# A minibinder against a JAB domain-containing protein from Pseudomonadota

Target sequence: MSEVTISDLASRYEHDLAAPERCGFVLPDGSVVEVQNICHEPADGFDIAAEDLLKYEDNAIASWHTHTGTDCNLTRDDLASFLNYPHLHHYIVGSDGVACYAVEQGRVVRAATYSSSRHAEEHPLRAD

Starting binder: MKRILEFSEEEQKEQERYRKESIKYLKKALDILENESDEEYFDALIELMDEYADFIASMGGILGVVIELAEKYSKEEAKKFLRKKLERIEAQ

This is the structural model for those sequences.
């Protein structure tokens, strides 16, 4: 369930949002897997090695990543990336909680949020 | 109960542009893998990446993964990955 996944990710990572960004997958049994962030600038983004994508992407139900010291809203790079992985839900862990995004009819939508310090509100995509 | 938030009409149009360009770009990459010689396809992929440099910066690195698969595993593994990627994207 996405609520259990949100709670698990929040408990694991919400208190440790220092650089680098961390990333991984959620498997069908609900387990959270972390993989190495191989981005050249890992404080401001993440990349996953082809080996880890081959190992996990086809069997995973979701991806997740953290934002370094900022909220769980989408960046433009996140938006573009999620559109290319439309079979997965996507979780972002930020300073204000965890959000779950999905791709529906070729568009990214926010499916759920969990706020650690603020109420979830109707928010448009914020420019980075 | 949480509601799914909709993006603005302008943001939705931008997402549609990204999706269309992504499909176009990935199809060009697949065409290179299917039709260029074993000696030339890698350079052609690099040239494609340079052509779409600004767009690639916003895509999260799929062409980089394709190149890594071709280099470290095989041309066939890169084709397999790319066909599956396109299939999923186009199903939306």
């Amino acid at each position: 369930m996405s609520e259990v996944t949100i709670s698990d990710l929040a408990s694991r990572y919400e208190h440790d949002l220092a650089a680098p960004e961390r990333c991984g997958f959620v498997l069908p049994d609900g387990s959270v897997v972390e993989v190495q962030n191989i981005c050249h600038e890992p404080a401001d983004g993440f990349d996953i090695a082809a080996e880890d994508l081959l190992k996990y992407e086809d069997n995973a139900i979701a991806s997740w990543h953290t934002h370094t010291g900022t909220d769980c809203n989408l960046t433009r790079d996140d938006l573009a990336s999620f559109l290319n992985y439309p079979h997965l839900h996507h979780y972002i862990v930020g300073s204000d909680g965890v959000a779950c995004y999905a791709v529906e009819q070729g568009r990214v939508v926010r499916a759920a949020t969990y706020s650690s310090s603020r109420h979830a509100e109707e928010h448009p995509l914020r420019a980075d | 109960m949480k509601r799914i938030l909709e993006f603005s009409e302008e943001e939705q149009k931008e997402q549609e542009r990204y999706r269309k360009e992504s499909i176009k770009y990935l199809k060009k990459a697949l065409d290179i893998l299917e039709n260029e010689s074993d000696e030339e396809y890698f350079d052609a992929l690099i040239e494609l990446m340079d052509e779409y440099a600004d767009f690639i910066a916003s895509m999260g690195g799929i062409l980089g993964v394709v190149i890594e698969l071709a280099e470290k595993y095989s041309k066939e593994e890169a084709k397999k990955f790319l066909r599956k990627k396109l299939e999923r994207i186009e199903a939306q």

Every structure and binding outcome described here comes from computation rather than measurement.

## E68P and I89Q

The candidate bearing E68P and I89Q is predicted to engage the target less tightly than the reference, the best design so far and for now the starting binder. In helix 3, E68 packs against target A50 and hydrogen-bonds to its backbone; proline barely reaches it and may also strain the helix. In helix 4, Q89 trades isoleucine's packing on target N84 and P86 for a hydrogen bond to the target's L83 backbone. The pose shifts, and binder S22 loses its bond to target N84.

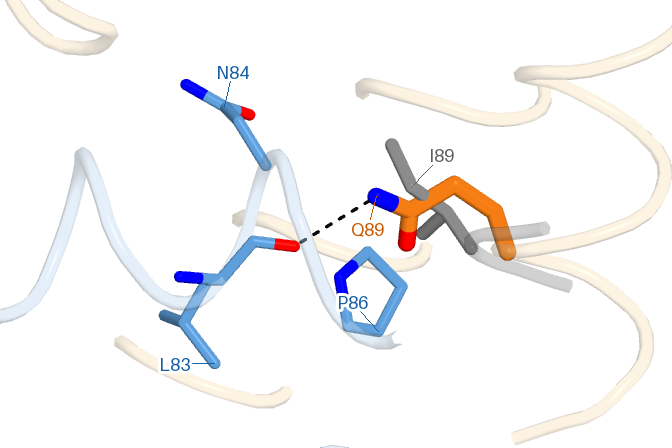
I89Q near target L83, N84 and P86, with the old side chain gray, the new one orange and target residues blue. These views use one predicted model apiece and draw its polar contacts as dashes; the discussion ignores those that don't recur across predictions.

## I4V and R19D

The computed outcome of I4V with R19D is a large loss. V4, in the N-terminal loop, settles against target V109 and R110, where isoleucine makes only glancing contact. In helix 1, R19 rests on target G106, while the shorter, acidic D19 merely brushes target L83. The binder moves, and its S22 and K85 both lose hydrogen bonds to target N84, which may matter more than the new loop packing.

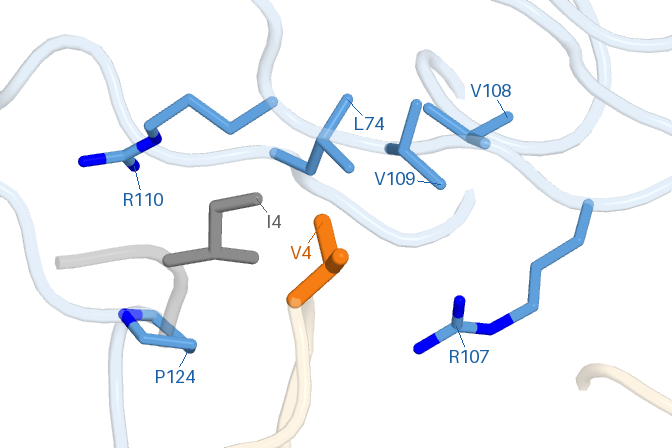
I4V with target L74, R107, V108, V109, R110 and P124, the old binder overlaid on the new pose.

## R88L and Q92L

With R88L and Q92L in place, the binder appears in the model to underperform the reference. R88, in helix 4, forms salt bridges with target E57 and D58 and lies across target P86 and H87. Leucine keeps only the H87 packing. At the C-terminus, L92 packs on target P86 and H87 and bonds backbone to backbone with target Q105 and G106, but this probably cannot repay the lost charge pairing.

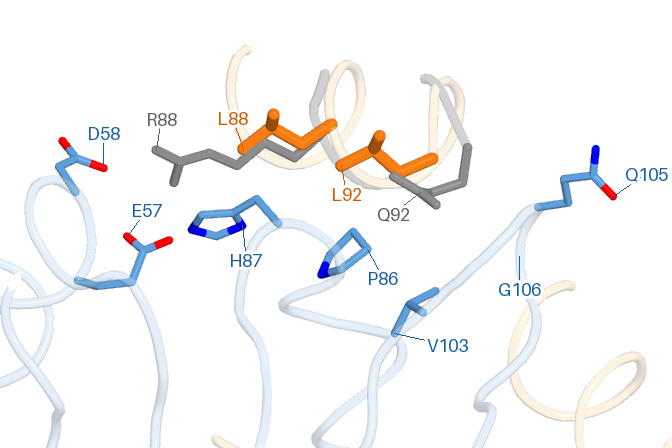
R88L and Q92L with target E57, D58, P86, H87, V103, Q105 and G106.

## R3N and I56N

Judged against the reference, the R3N and I56N variant has a firmer predicted hold. Both loop positions are peripheral: N3 gives up a faint contact with target R110, and N56 just reaches target A80. The gains lie elsewhere, as binder E14 packs on target R76 and binder S58 packs on target S81 and hydrogen-bonds to target N84. Asparagine at 56 may help seat nearby helix 3, though neither replacement is tested alone. Both carry forward into the new reference.

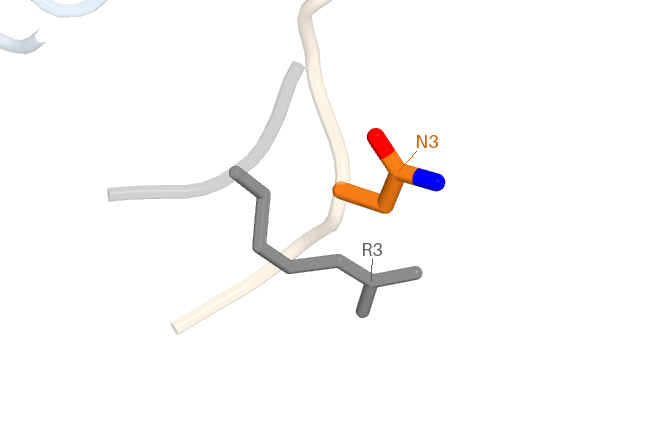
R3N, with the old binder overlaid on the new pose and no target residue near enough to draw.

## E11Q and R88Q

Frankly, the E11Q and R88Q candidate looks like a step backward in the prediction. Q11, in helix 1, packs a little more fully on target L125. Q88 preserves the packing on target P86 and H87 but loses the hydrogen bond to H87 and the salt bridges to target E57 and D58. Leucine and glutamine have now both accompanied losses here, suggesting that this acidic patch needs a positive charge.

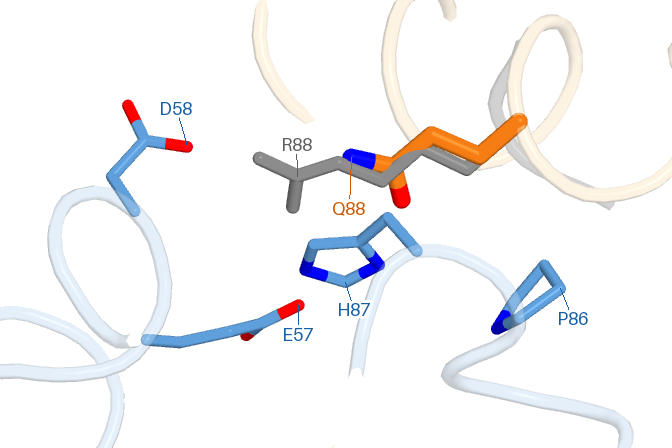
R88Q with target E57, D58, P86 and H87.

## R19L and E68A

The binder bearing R19L and E68A is expected to engage less tightly than the reference. L19 adds packing on target L83 and G106, but A68 only grazes target A50, which glutamate covers. Binder L69 and Y73 also come away from target A50 and L54, respectively. Alanine suits a helix, so lost side-chain contact at 68 is a plausible explanation, although R19L may contribute.

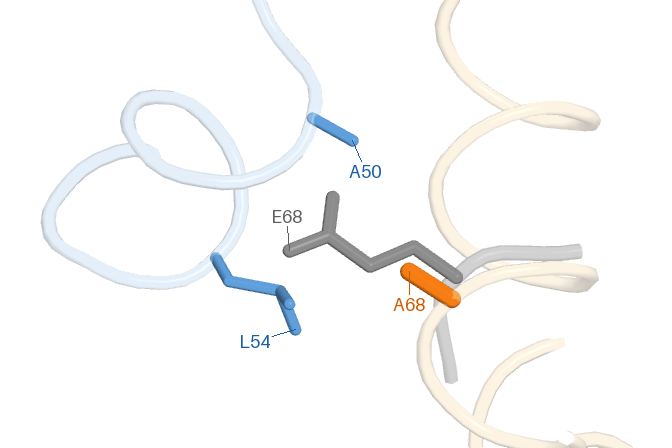
E68A with target A50 and L54, the old binder overlaid on the new pose.

## K2R and M59G

For K2R with M59G, the predicted outcome is essentially no change. R2 keeps the loop's positive charge and hardly reaches target A111. In helix 3, glycine removes the methionine's faint contact with target N84. Binder S58 loses its bond to target N84 and binder I62 leaves target Y85, while binder R19 packs on target G106. The methionine seems dispensable, but the reference stays as it is.

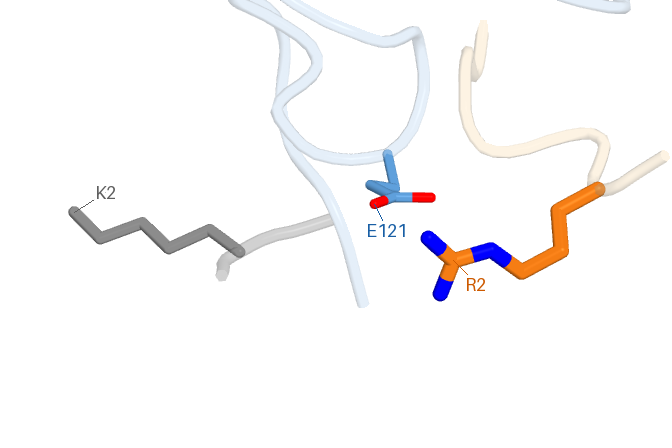
K2R with target E121, the old binder overlaid on the new pose.

## I4R and Q92L

With I4R and Q92L, the modelled binder falls short of the reference. Neither residue at position 4 makes steady contact with the target. L92 retains glutamine's packing on target P86 and V103 and adds target G106, so the contacts do not explain the loss. It is, however, another setback involving leucine at the C-terminus.

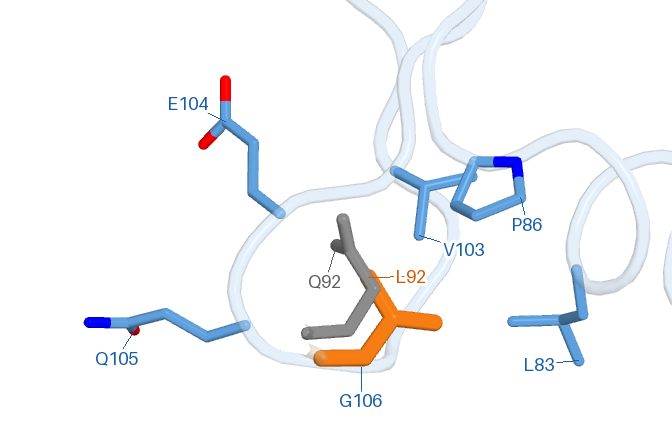
Q92L with target L83, P86, V103, E104, Q105 and G106.

## F7D and E11R

Against the reference, the computed hold of the F7D and E11R variant is neither firmer nor looser. The loop residue F7 lies on the hydrophobic target residues L74, V108 and L125, and aspartate gives all of that up. R11 only skims target L74 and L79. The aromatic contact may contribute less than its appearance suggests, unless the arginine compensates.

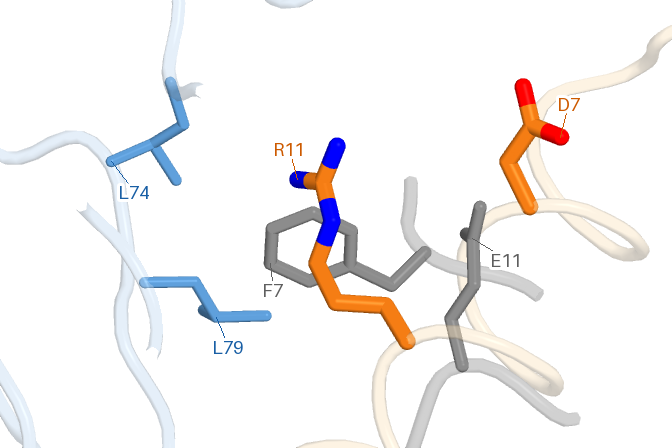
F7D and E11R with target L74 and L79, the old binder overlaid on the new pose.

## K2R and S58A

The K2R and S58A candidate looks like a wash in the prediction. Position 2 stays clear of the target. In helix 3, A58 keeps serine's packing on target A80 and S81 but has no hydroxyl to bond with target N84. That bond appears expendable when a small side chain preserves the fit.

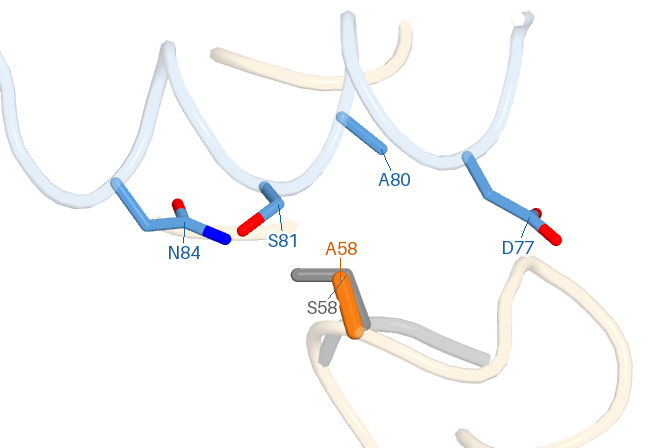
S58A with target D77, A80, S81 and N84.

## I4L and Q12N

The binder bearing I4L and Q12N is predicted to engage about as tightly as the reference. L4, like isoleucine, makes no lasting target contact. In helix 1, N12 still packs on target R107 but, being a methylene shorter, no longer hydrogen-bonds to it. Packing may be enough here.

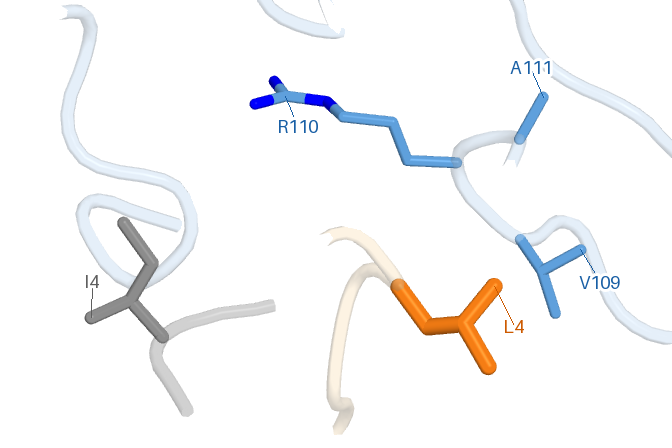
I4L with target V109, R110 and A111, the old binder overlaid on the new pose.

## M59G and I62L

The computed outcome of M59G with I62L is an improvement. G59 makes no steady target contact, L62 keeps the packing on target N84 while releasing target Y85, and binder S58 loses its bond to target N84. These subtractions do not explain the gain. M59G was neutral alongside K2R, which hints at the leucine, perhaps through its better fit to helical geometry, but I62L is never tested alone. Both replacements pass into the new reference.

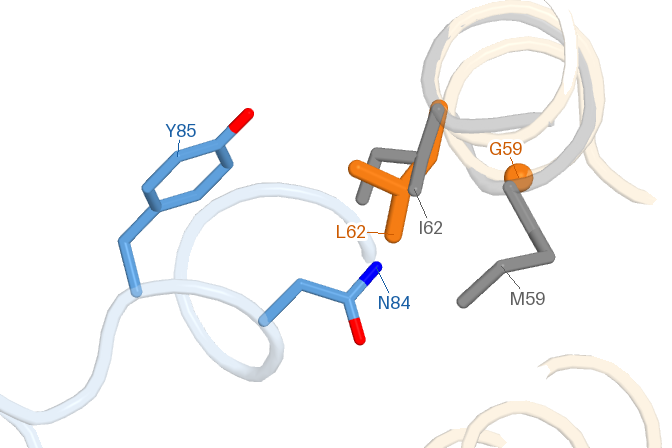
I62L and M59G with target N84 and Y85.

## L5I and G61Q

With L5I and G61Q in place, the binder appears in the model to match the reference. In the N-terminal loop, I5 packs on target R110 just as leucine does. In helix 3, Q61 reaches target D47, which glycine barely approaches. There is evidently room for a side chain, but the extra contact brings no clear benefit.

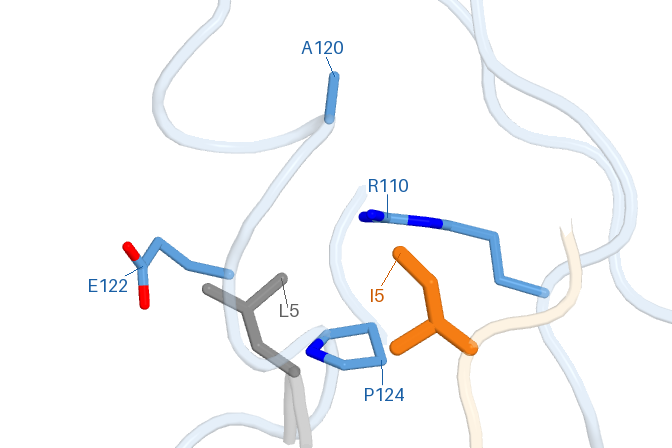
L5I with target R110, A120, E122 and P124, the old binder overlaid on the new pose.

## K2R and S58A with G59 and L62

Judged against the updated reference, the K2R and S58A variant's predicted hold is about the same. R2 again makes no steady contact. S58 now only packs on target S81, so alanine has no bond to lose; it keeps that contact and adds target A80. Either small residue seems to suit this spot.

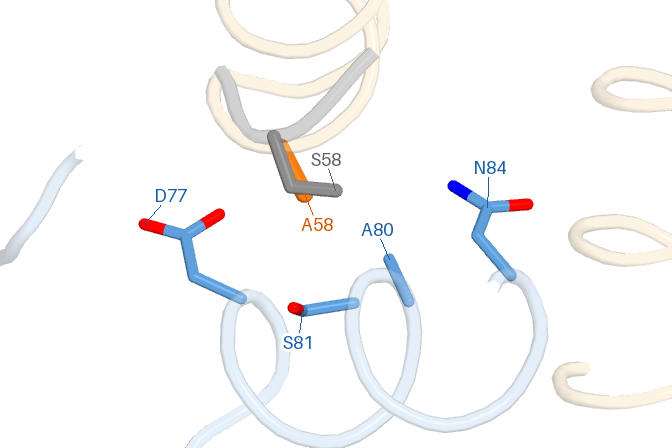
S58A beside target D77, A80, S81 and N84.

## Y18M and E68K

The Y18M and E68K candidate looks like a large step backward in the prediction. In helix 1, Y18 spans target L79, A80 and L83, and the slimmer methionine misses L83. K68 loses glutamate's packing on target A50 and the bond to its backbone, where an exposed amide near the start of a helix would favor an acid. The pose shifts, and binder K85 and Q92 lose their bonds to the target backbone, despite a new salt bridge from binder K72 to target E51. Either replacement could be responsible.

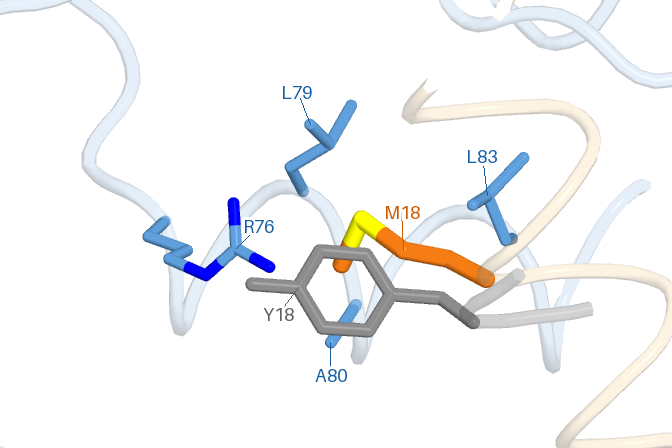
Y18M with target R76, L79, A80 and L83.

## V65I and K85I

The binder bearing V65I and K85I is expected to engage less tightly than the reference. In helix 3, I65 packs on target A50 and L53 just as valine does. In helix 4, I85 rests on target Y85 but forfeits lysine's salt bridge to target E57 and its bond to the target's N84 backbone. Binder Q92 also loses its grip on target V103 and Q105. The missing lysine is the likelier cause.

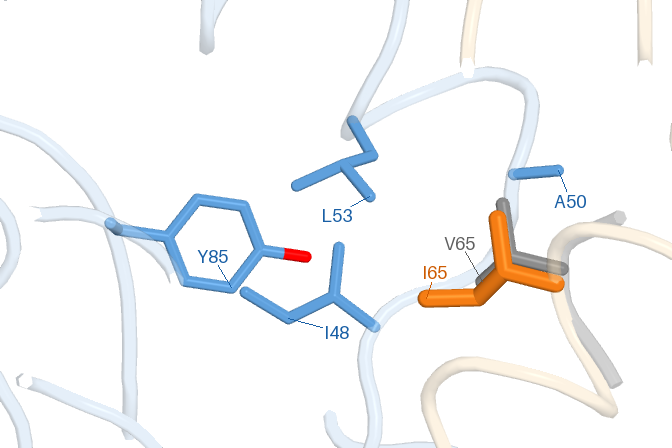
V65I with target I48, A50, L53 and Y85.

## K2R and S58K

For K2R with S58K, the predicted outcome is a loss. R2 remains off the target, while K58 leaves target S81 to pack on target D77 and form a salt bridge with target E41. The pose shifts, and binder Q92 loses its bond to target Q105. K2R with S58A was neutral on this same reference, so the difference lies at 58, where lysine is probably too long for the original seating.

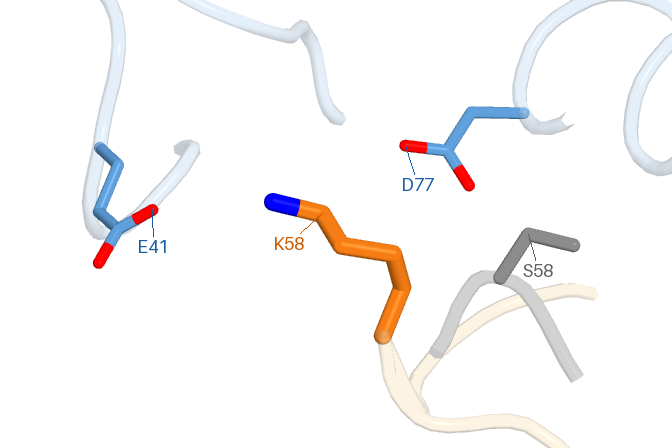
S58K with target E41 and D77, the old binder overlaid on the new pose.

## L62F and Q92A

With L62F and Q92A, the modelled binder underperforms the reference. The bulkier F62 packs on target Y85 instead of N84. A92 keeps target P86 but loses target V103 and the bond to the target's Q105 backbone. Binder Y18 also lifts off target A80 and L83, even as binder A57 and S58 gain contact with target D77. A crowded helix 3 or a weakened C-terminal contact could each account for this.

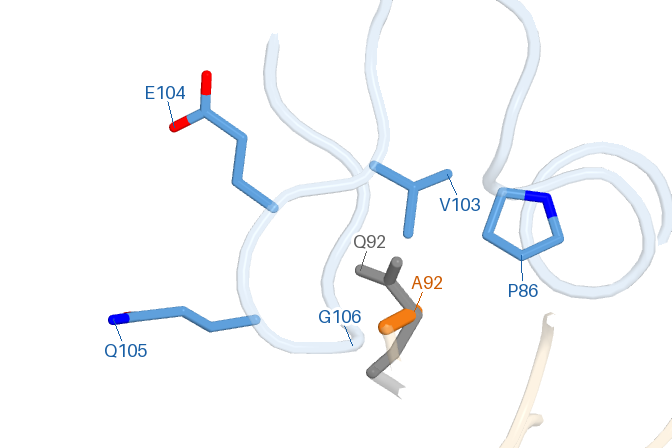
Q92A with target P86, V103, E104, Q105 and G106.

## What this target wants from a binder

The best design carries R3N, I56N, M59G and I62L. It is predicted to bind far better than the starting binder, with a confidently modelled interface.

Final binder: MKNILEFSEEEQKEQERYRKESIKYLKKALDILENESDEEYFDALIELMDEYADFNASGGGLLGVVIELAEKYSKEEAKKFLRKKLERIEAQ

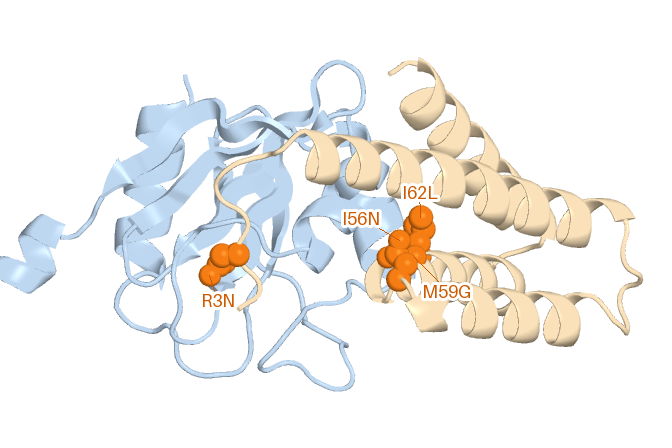
The final complex, with the target pale blue, the binder pale orange and the side chains that differ from the start as orange spheres.

The predictions favor long, basic side chains on helix 4, with binder K84, K85 and R88 facing target E57 and D58. Binder I89 packs on target N84 and P86, and glutamine remains the preferred residue at 92, beside target V103 and Q105.

On helix 3, they favor a small residue at 58, leucine at 62 together with glycine at 59, and glutamate at 68 against target A50. Binder V65, L69 and Y73 cover the hydrophobic patch of target A50, L53 and L54. On helix 1, the favored design keeps binder Q15 and Y18 over target L79 and L83, with binder E14 paired to target R76 and binder S22 bonded to target N84.

The N-terminal loop often tolerates change. The predictions argue against neutralizing binder positions 85 or 88, replacing binder Y18, R19 or E68, and putting bulk at 58 or 62, though most of this evidence comes from paired replacements. New contacts offer no assurance either: every candidate that shifts the pose gains some, yet each is predicted to bind more weakly.